Designing a minibinder against a DUF3134 protein

The target is a DUF3134 domain-containing protein from Cyanobacteriota.

Target sequence: MTNPNFLTVKHPYHGRLDPNHPEALLFDANLQEFAQKVGYISCLETSGKLPPDIAFQEVEELWEKLKDASQSLGLESPDDHH

Starting binder sequence: SLSEREMRRIFSLISEILRRIREGTISERELRELIREILRIAEGSSSRRAREIRAVLKMIYRIYLRRVEAQ

Predicted starting complex, target first:
Amino acid sequence: MTNPNFLTVKHPYHGRLDPNHPEALLFDANLQEFAQKVGYISCLETSGKLPPDIAFQEVEELWEKLKDASQSLGLESPDDHH
Amino acid sequence: SLSEREMRRIFSLISEILRRIREGTISERELRELIREILRIAEGSSSRRAREIRAVLKMIYRIYLRRVEAQ
């Protein structure tokens, strides 16, 4: 299903997500973008420009945004409204 | 390539790792065990996806260790 090589560039986040196949495509595209952003945060932390606790907080915040964008996580129902 | 169920499992495990690091309820040994589990699942994916999952986990692990050292 997913074709990870349709963008061979270093910045693959280029188009809109396909609404018909959101979970798999969203996860794959967002994982690639997430890895790039975490790499940047890790670089700042390693160079001493970002404390480890703050670096982790930023990684966690990025992950939470990815979770919120994914339909499979269902954050619209924090209490299981039915 | 990975099935949707396997991708959801990887997603769930990464979420668990991040939550438990935030809460302080995970040891280095436990973190390594969860990382190993994720990588075992990822072996069934394309080499590109497996490489990216490995990079993410490596970076999370490094940040965790630096957090612990900074105490």

All structures here are predicted, and every verdict on binding is computed from them rather than measured.

Q: Binder V56, in helix 3, rests against target F34 and A35. Assess whether V56L damages predicted binding.

A: It does; predicted binding suffers, and the mutant has no reliable placement on the target. Leucine is one carbon larger than valine and branches differently, so it may fit this patch less well.

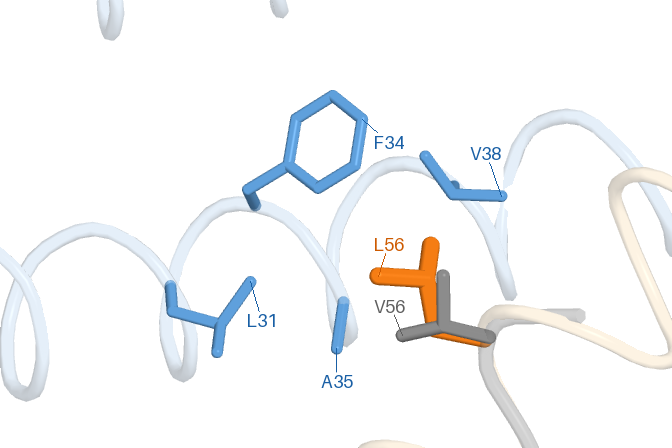
V56L beside target L31, F34, A35 and V38, with the old side chain gray, the new one orange and target residues blue. These views use one predicted model apiece and draw its polar contacts as dashes; some don't hold up in repeat predictions, and the text doesn't count them.

Q: Binder R66, in helix 3, lies against target E45 and P52 and forms a salt bridge with E45. Give me a call on R66N: keep, cut, or indifferent?

A: Cut; predicted binding worsens sharply, and the docking becomes uncertain. Asparagine is short, uncharged and a poor helix former, but the contacts cannot show which of these matters, if any.

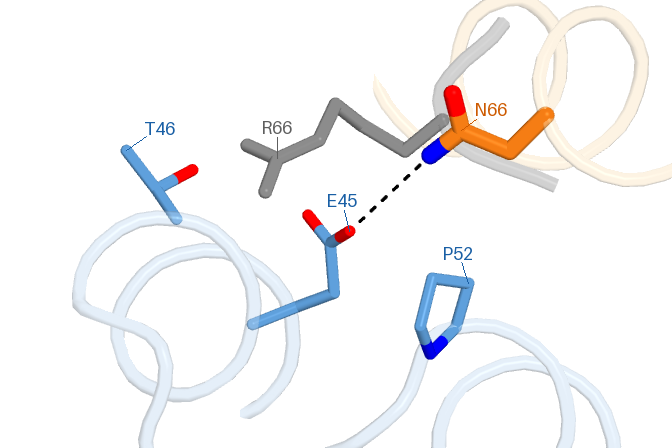
R66N with target E45, T46 and P52.

Q: Binder I53, in helix 3, touches target L31. Would I53N hurt the binder's predicted grip?

A: Yes, it is expected to weaken binding greatly. No dependable binding position emerges, probably because a polar amide is a poor partner for leucine's hydrocarbon side chain.

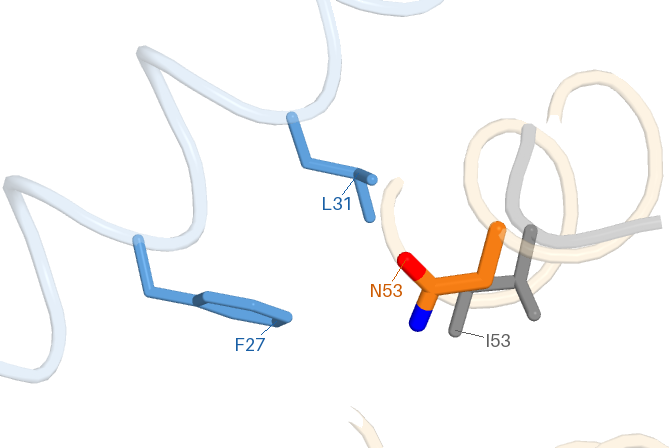
I53N overlaid on the earlier pose, near target F27 and L31.

Q: Binder R22, in helix 1, contacts target F56 and forms a salt bridge with target E60. Assess whether R22M damages modelled binding.

A: It does; modelled binding suffers badly, with no trustworthy arrangement of the two chains. Methionine can mimic arginine's nonpolar stem but not its charge, which suggests that the pairing with target E60 matters.

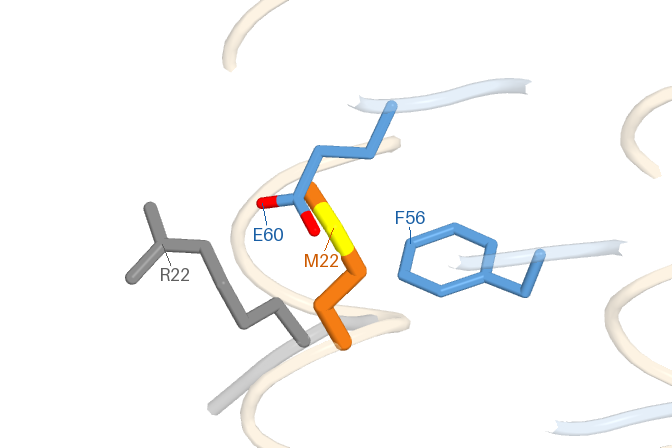
R22M overlaid on the earlier pose, near target F56 and E60.

Q: Binder F11, in helix 1, sits against target F27, W63 and K67. Is F11M one to keep, cut, or shrug at?

A: Keep; predicted binding improves, and this mutant becomes the running best. M11 still meets target F27 and W63. A flexible nonpolar chain may settle against those two rings more easily than a third rigid ring does.

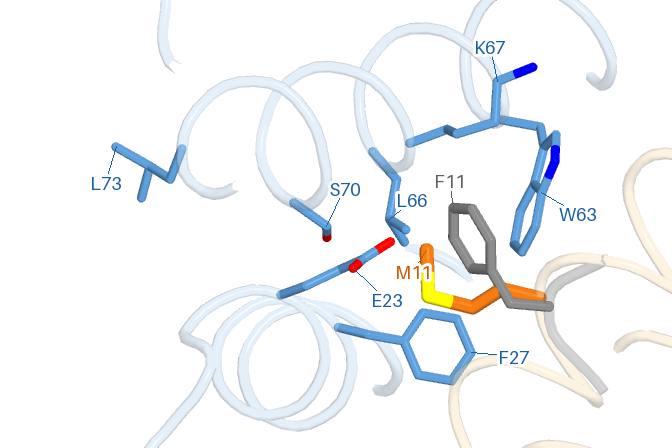
F11M among target F27, W63, L66, K67 and S70.

Q: In the running best, binder E4 of helix 1 touches target H21 and A24 and lies near the like charge of target E23. Would E4A hurt the predicted grip?

A: Yes, it is predicted to weaken binding. A4 only grazes target L75, although binder M11 picks up target S70. The lost packing may outweigh any relief from charge repulsion.

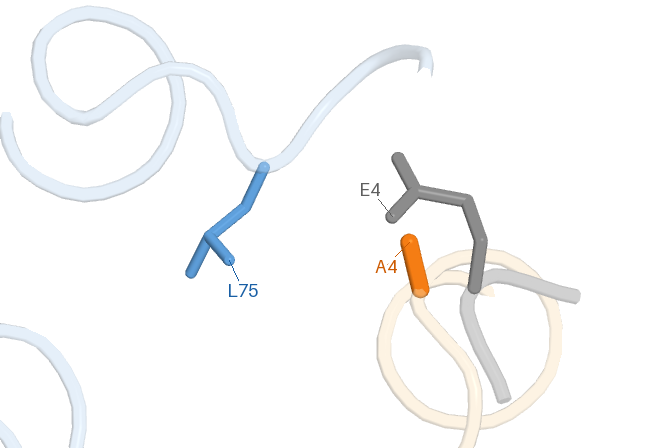
E4A near target L75, with the earlier binder overlaid on the mutant's pose.

Q: Binder M11 nestles against target F27 and W63. Assess whether M11W damages computed binding.

A: It does; computed binding falls steeply, and the binder's position is left in doubt. Tryptophan is probably too bulky and rigid for a site that favors methionine over phenylalanine.

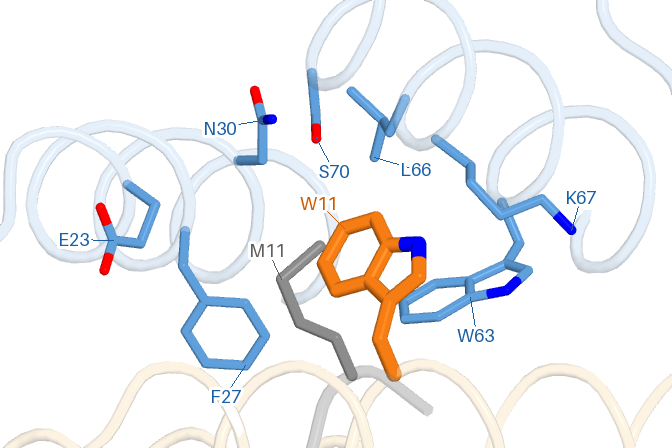
M11W among target F27, W63, L66, K67 and S70.

Q: Binder S15, in helix 1, makes a hydrogen bond to target W63. What is the call on S15M: keep, cut, or indifferent?

A: Cut; predicted binding is much worse, and no convincing complex forms in the model. Methionine lacks serine's hydroxyl, so the likely cost is a greasy group where a polar one fits better.

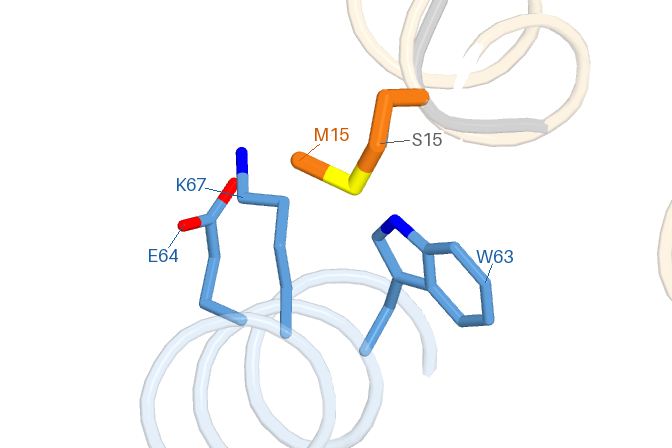
S15M overlaid on the earlier pose, near target W63, E64 and K67.

Q: Binder R66 touches target E45 and P52, and binder R67, also in helix 3, touches target D53 and F56. Each forms a salt bridge with its acidic partner. Would R66Q/R67M hurt the predicted grip?

A: No, it is predicted to improve it, and both edits join M11 in the running best. The salt bridges disappear, but Q66 still lies against target E45 and P52, while M67 covers target P52 and F56. Nonpolar packing may be worth more here than charge pairing, though neither edit can be credited alone.

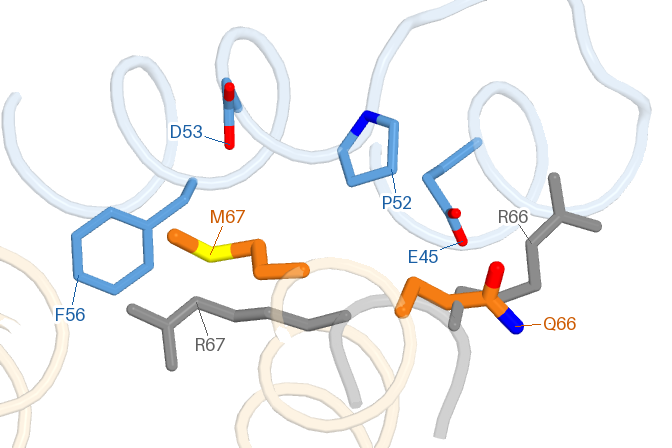
R66Q/R67M with target E45, P52, D53 and F56.

Q: Binder M59, in helix 3, lies over target V38, G39 and S42, and binder M67 covers target P52 and F56. Assess whether M59Y/M67R damages predicted binding.

A: It does; predicted binding suffers heavily. Y59 meets the same three residues, while R67 keeps target F56 and regains the salt bridge to target D53 but leaves P52. Tyrosine may be too large for its site, or methionine may be missed at 67; this mutant cannot separate the two.

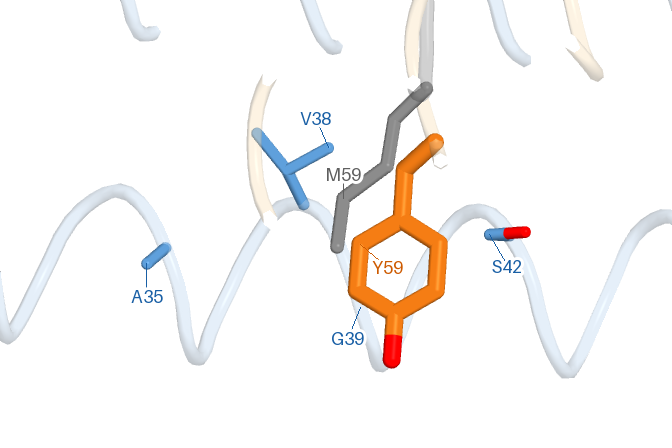
M59Y with target A35, V38, G39 and S42.

Q: In helix 3, binder R49 forms a salt bridge with target D28, and binder I53 now just brushes target L31. Give me a call on R49K/I53K: keep, cut, or indifferent?

A: Cut; modelled binding drops a long way, and the docking is unreliable. Lysine preserves the charge at 49 but adds one beside a target leucine at 53. Given the I53N result, position 53 is the likelier cause, though that is unproven.

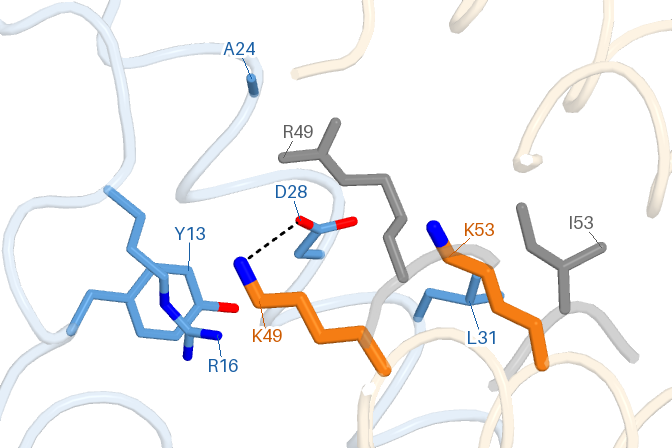
R49K/I53K near target A24, D28 and L31.

Q: Binder L18, in helix 1, presses on target F56 and W63, and binder E52, in helix 3, touches target L31 and Q32. Would L18R/E52A hurt the predicted grip?

A: Yes, binding is expected to be far weaker, with no clear placement on the target. Arginine brings a charge into an aromatic patch, and alanine has little reach. Either change could be responsible.

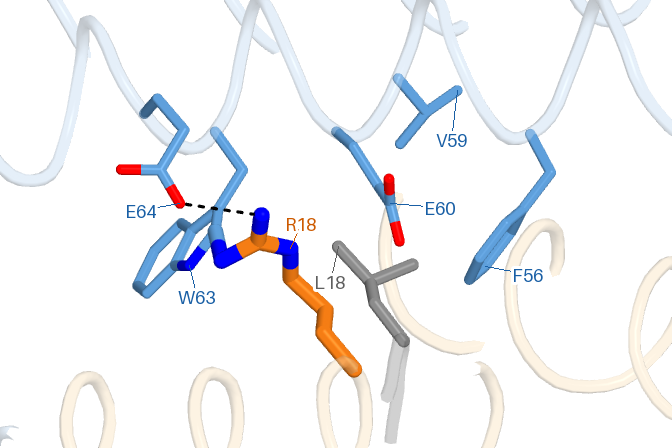
L18R among target F56, V59, E60, W63 and E64.

Q: Binder R8, in helix 1, has no consistent target partner, while binder S15 hydrogen-bonds to target W63. Assess whether R8F/S15L damages computed binding.

A: It does; computed binding suffers severely, and the model cannot place the binder with confidence. As with S15M, a nonpolar group replaces the hydroxyl, which may be explanation enough. The share due to R8F is unknown.

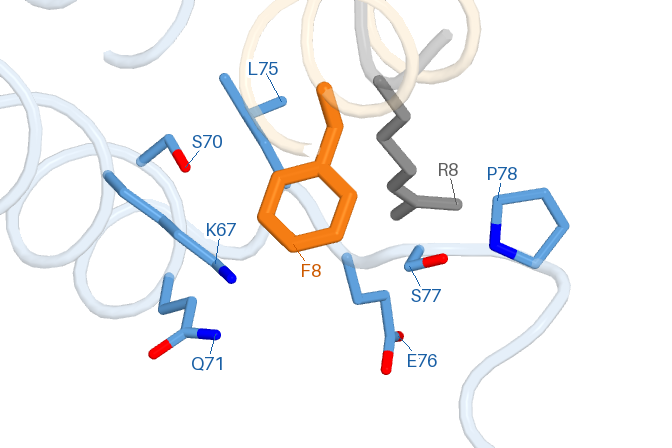
R8F near target K67, S70, L75 and E76.

Q: Binder M11 now contacts target F27, W63, K67 and S70, and binder S15 has its hydrogen bond to target W63. Keep, cut, or indifferent on M11F/S15V?

A: Cut; predicted binding worsens greatly, and the binder docks differently. F11 moves to target F56, V59, E60 and W63, while V15 lands on target F34 and V38. The starting design holds the original pose with F11, so suspicion falls mainly on the nonpolar valine.

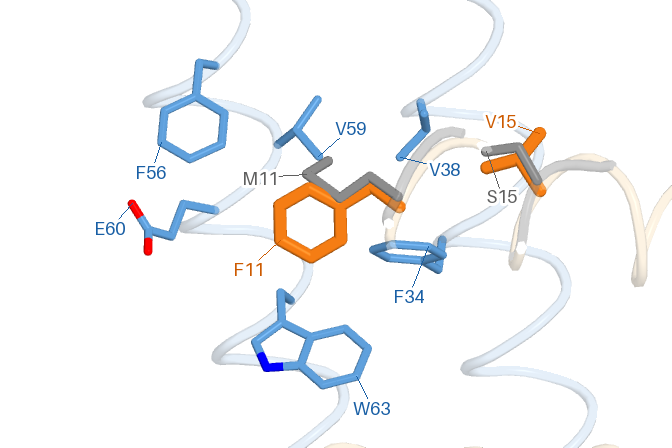
M11F/S15V near target F34, V38, F56 and W63, with the earlier binder overlaid on the mutant's pose.

Q: Binder R8 lacks a regular target contact, and binder V56 rests on target F34 and A35. Would R8L/V56A hurt the modelled grip?

A: Yes, it is predicted to weaken binding a great deal, leaving the complex poorly defined. Alanine may underfill a site where leucine also fares worse than valine, but R8L could contribute too.

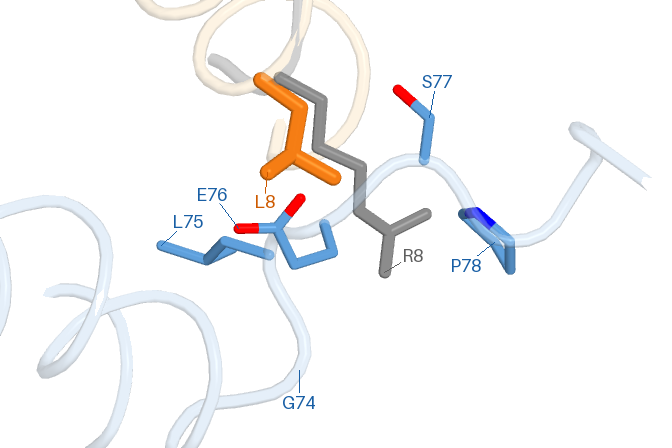
R8L overlaid on the earlier pose, near target L75, E76 and S77.

Q: Binder M11 sits among target F27, W63, K67 and S70. Assess whether M11Q damages predicted binding.

A: It does; predicted binding declines. Q11 retains only target F27 and W63. Elsewhere, binder M7 gains contact with target D28, and binder R8 forms a salt bridge with target E23. Glutamine is about methionine's size, so its polarity is the likely drawback beside the aromatic rings.

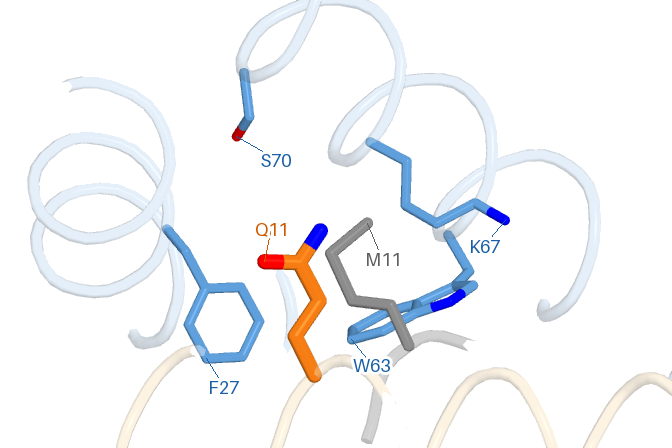
M11Q with target F27, W63, K67 and S70.

Q: Binder M59 covers target V38, G39 and S42. Give me a call on M59H: keep, cut, or indifferent?

A: Keep; predicted binding improves, and H59 joins M11, Q66 and M67 in the running best. Histidine preserves all three contacts and adds a hydrogen bond to target S42. Its compact polar ring seems to suit this partly polar surface, where the larger tyrosine showed no such bond.

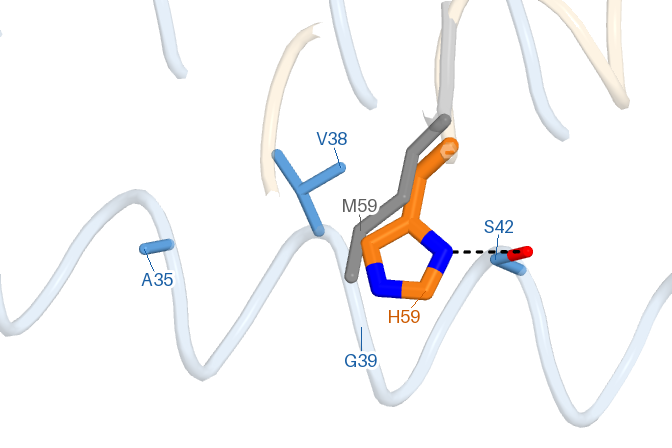
M59H with target A35, V38, G39 and S42.

Q: Binder R49 has a salt bridge to target D28, and binder M67 lies on target P52 and F56. Would R49Q/M67R hurt the predicted grip?

A: Yes, binding is expected to weaken. Q49 keeps a hydrogen bond to target D28, while R67 touches target P52 and F56 and forms a salt bridge with target D53. One charge pair is thus traded for another. The pair at 49 may be worth more, or methionine may suit 67 better.

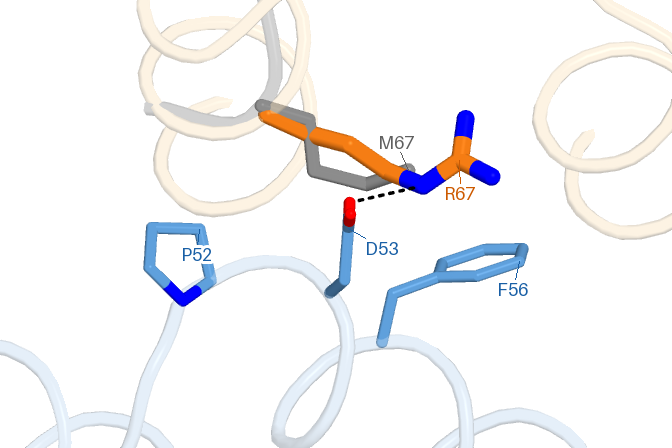
M67R with target P52, D53 and F56.

Q: Binder S15 hydrogen-bonds to target W63, and binder Q66 touches target E45 and P52. Assess whether S15E/Q66A damages computed binding.

A: It doesn't; computed binding is about level, and the running best stays unchanged. E15 forms a salt bridge with target K67 but sits near the like charge of target E64. A66 keeps only target P52, and binder R48 gains a salt bridge to target D28. Gains and losses may cancel, and position 15 appears able to take a larger side chain that is polar.

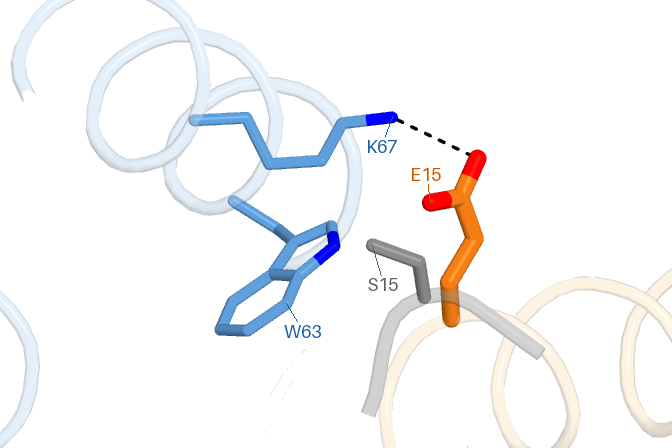
S15E with target W63 and K67.

The best design overall carries F11M/M59H/R66Q/R67M. It is predicted to bind far better than the starting design, with a confidently modelled interface.

Final binder sequence: SLSEREMRRIMSLISEILRRIREGTISERELRELIREILRIAEGSSSRRAREIRAVLKHIYRIYLQMVEAQ

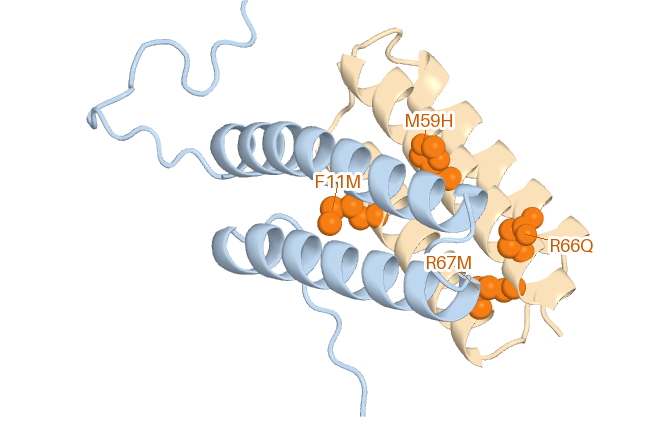
The final complex, with the target pale blue, the binder pale orange and the side chains that differ from the start as orange spheres.

The predictions favor two binder helices covering the target's nonpolar side chains, with a few well-placed polar partners. On binder helix 1, M7, M11, I14, L18 and I21 cover target F27, F56 and W63. Position 11 does best with flexible, nonpolar methionine. Position 15 favors a polar residue, such as serine bonding to target W63, and position 22 favors arginine paired with target E60.

On binder helix 3, the models favor nonpolar I53 against target L31, compact V56 against target F34 and A35, and H59 hydrogen-bonded to target S42. Binder I63 covers target A55 and F56. Less certainly, since they change only in pairs, the preferences extend to binder R49 opposite target D28, and to binder Q66 and M67 around target P52.

The predictions argue against alanine at binder position 4, rings or glutamine at 11, nonpolar residues at 15, loss of the charge at 22, polar residues at 53, leucine at 56 and asparagine at 66. They also caution against preserving every salt bridge, since the best design gives up those to target E45 and D53.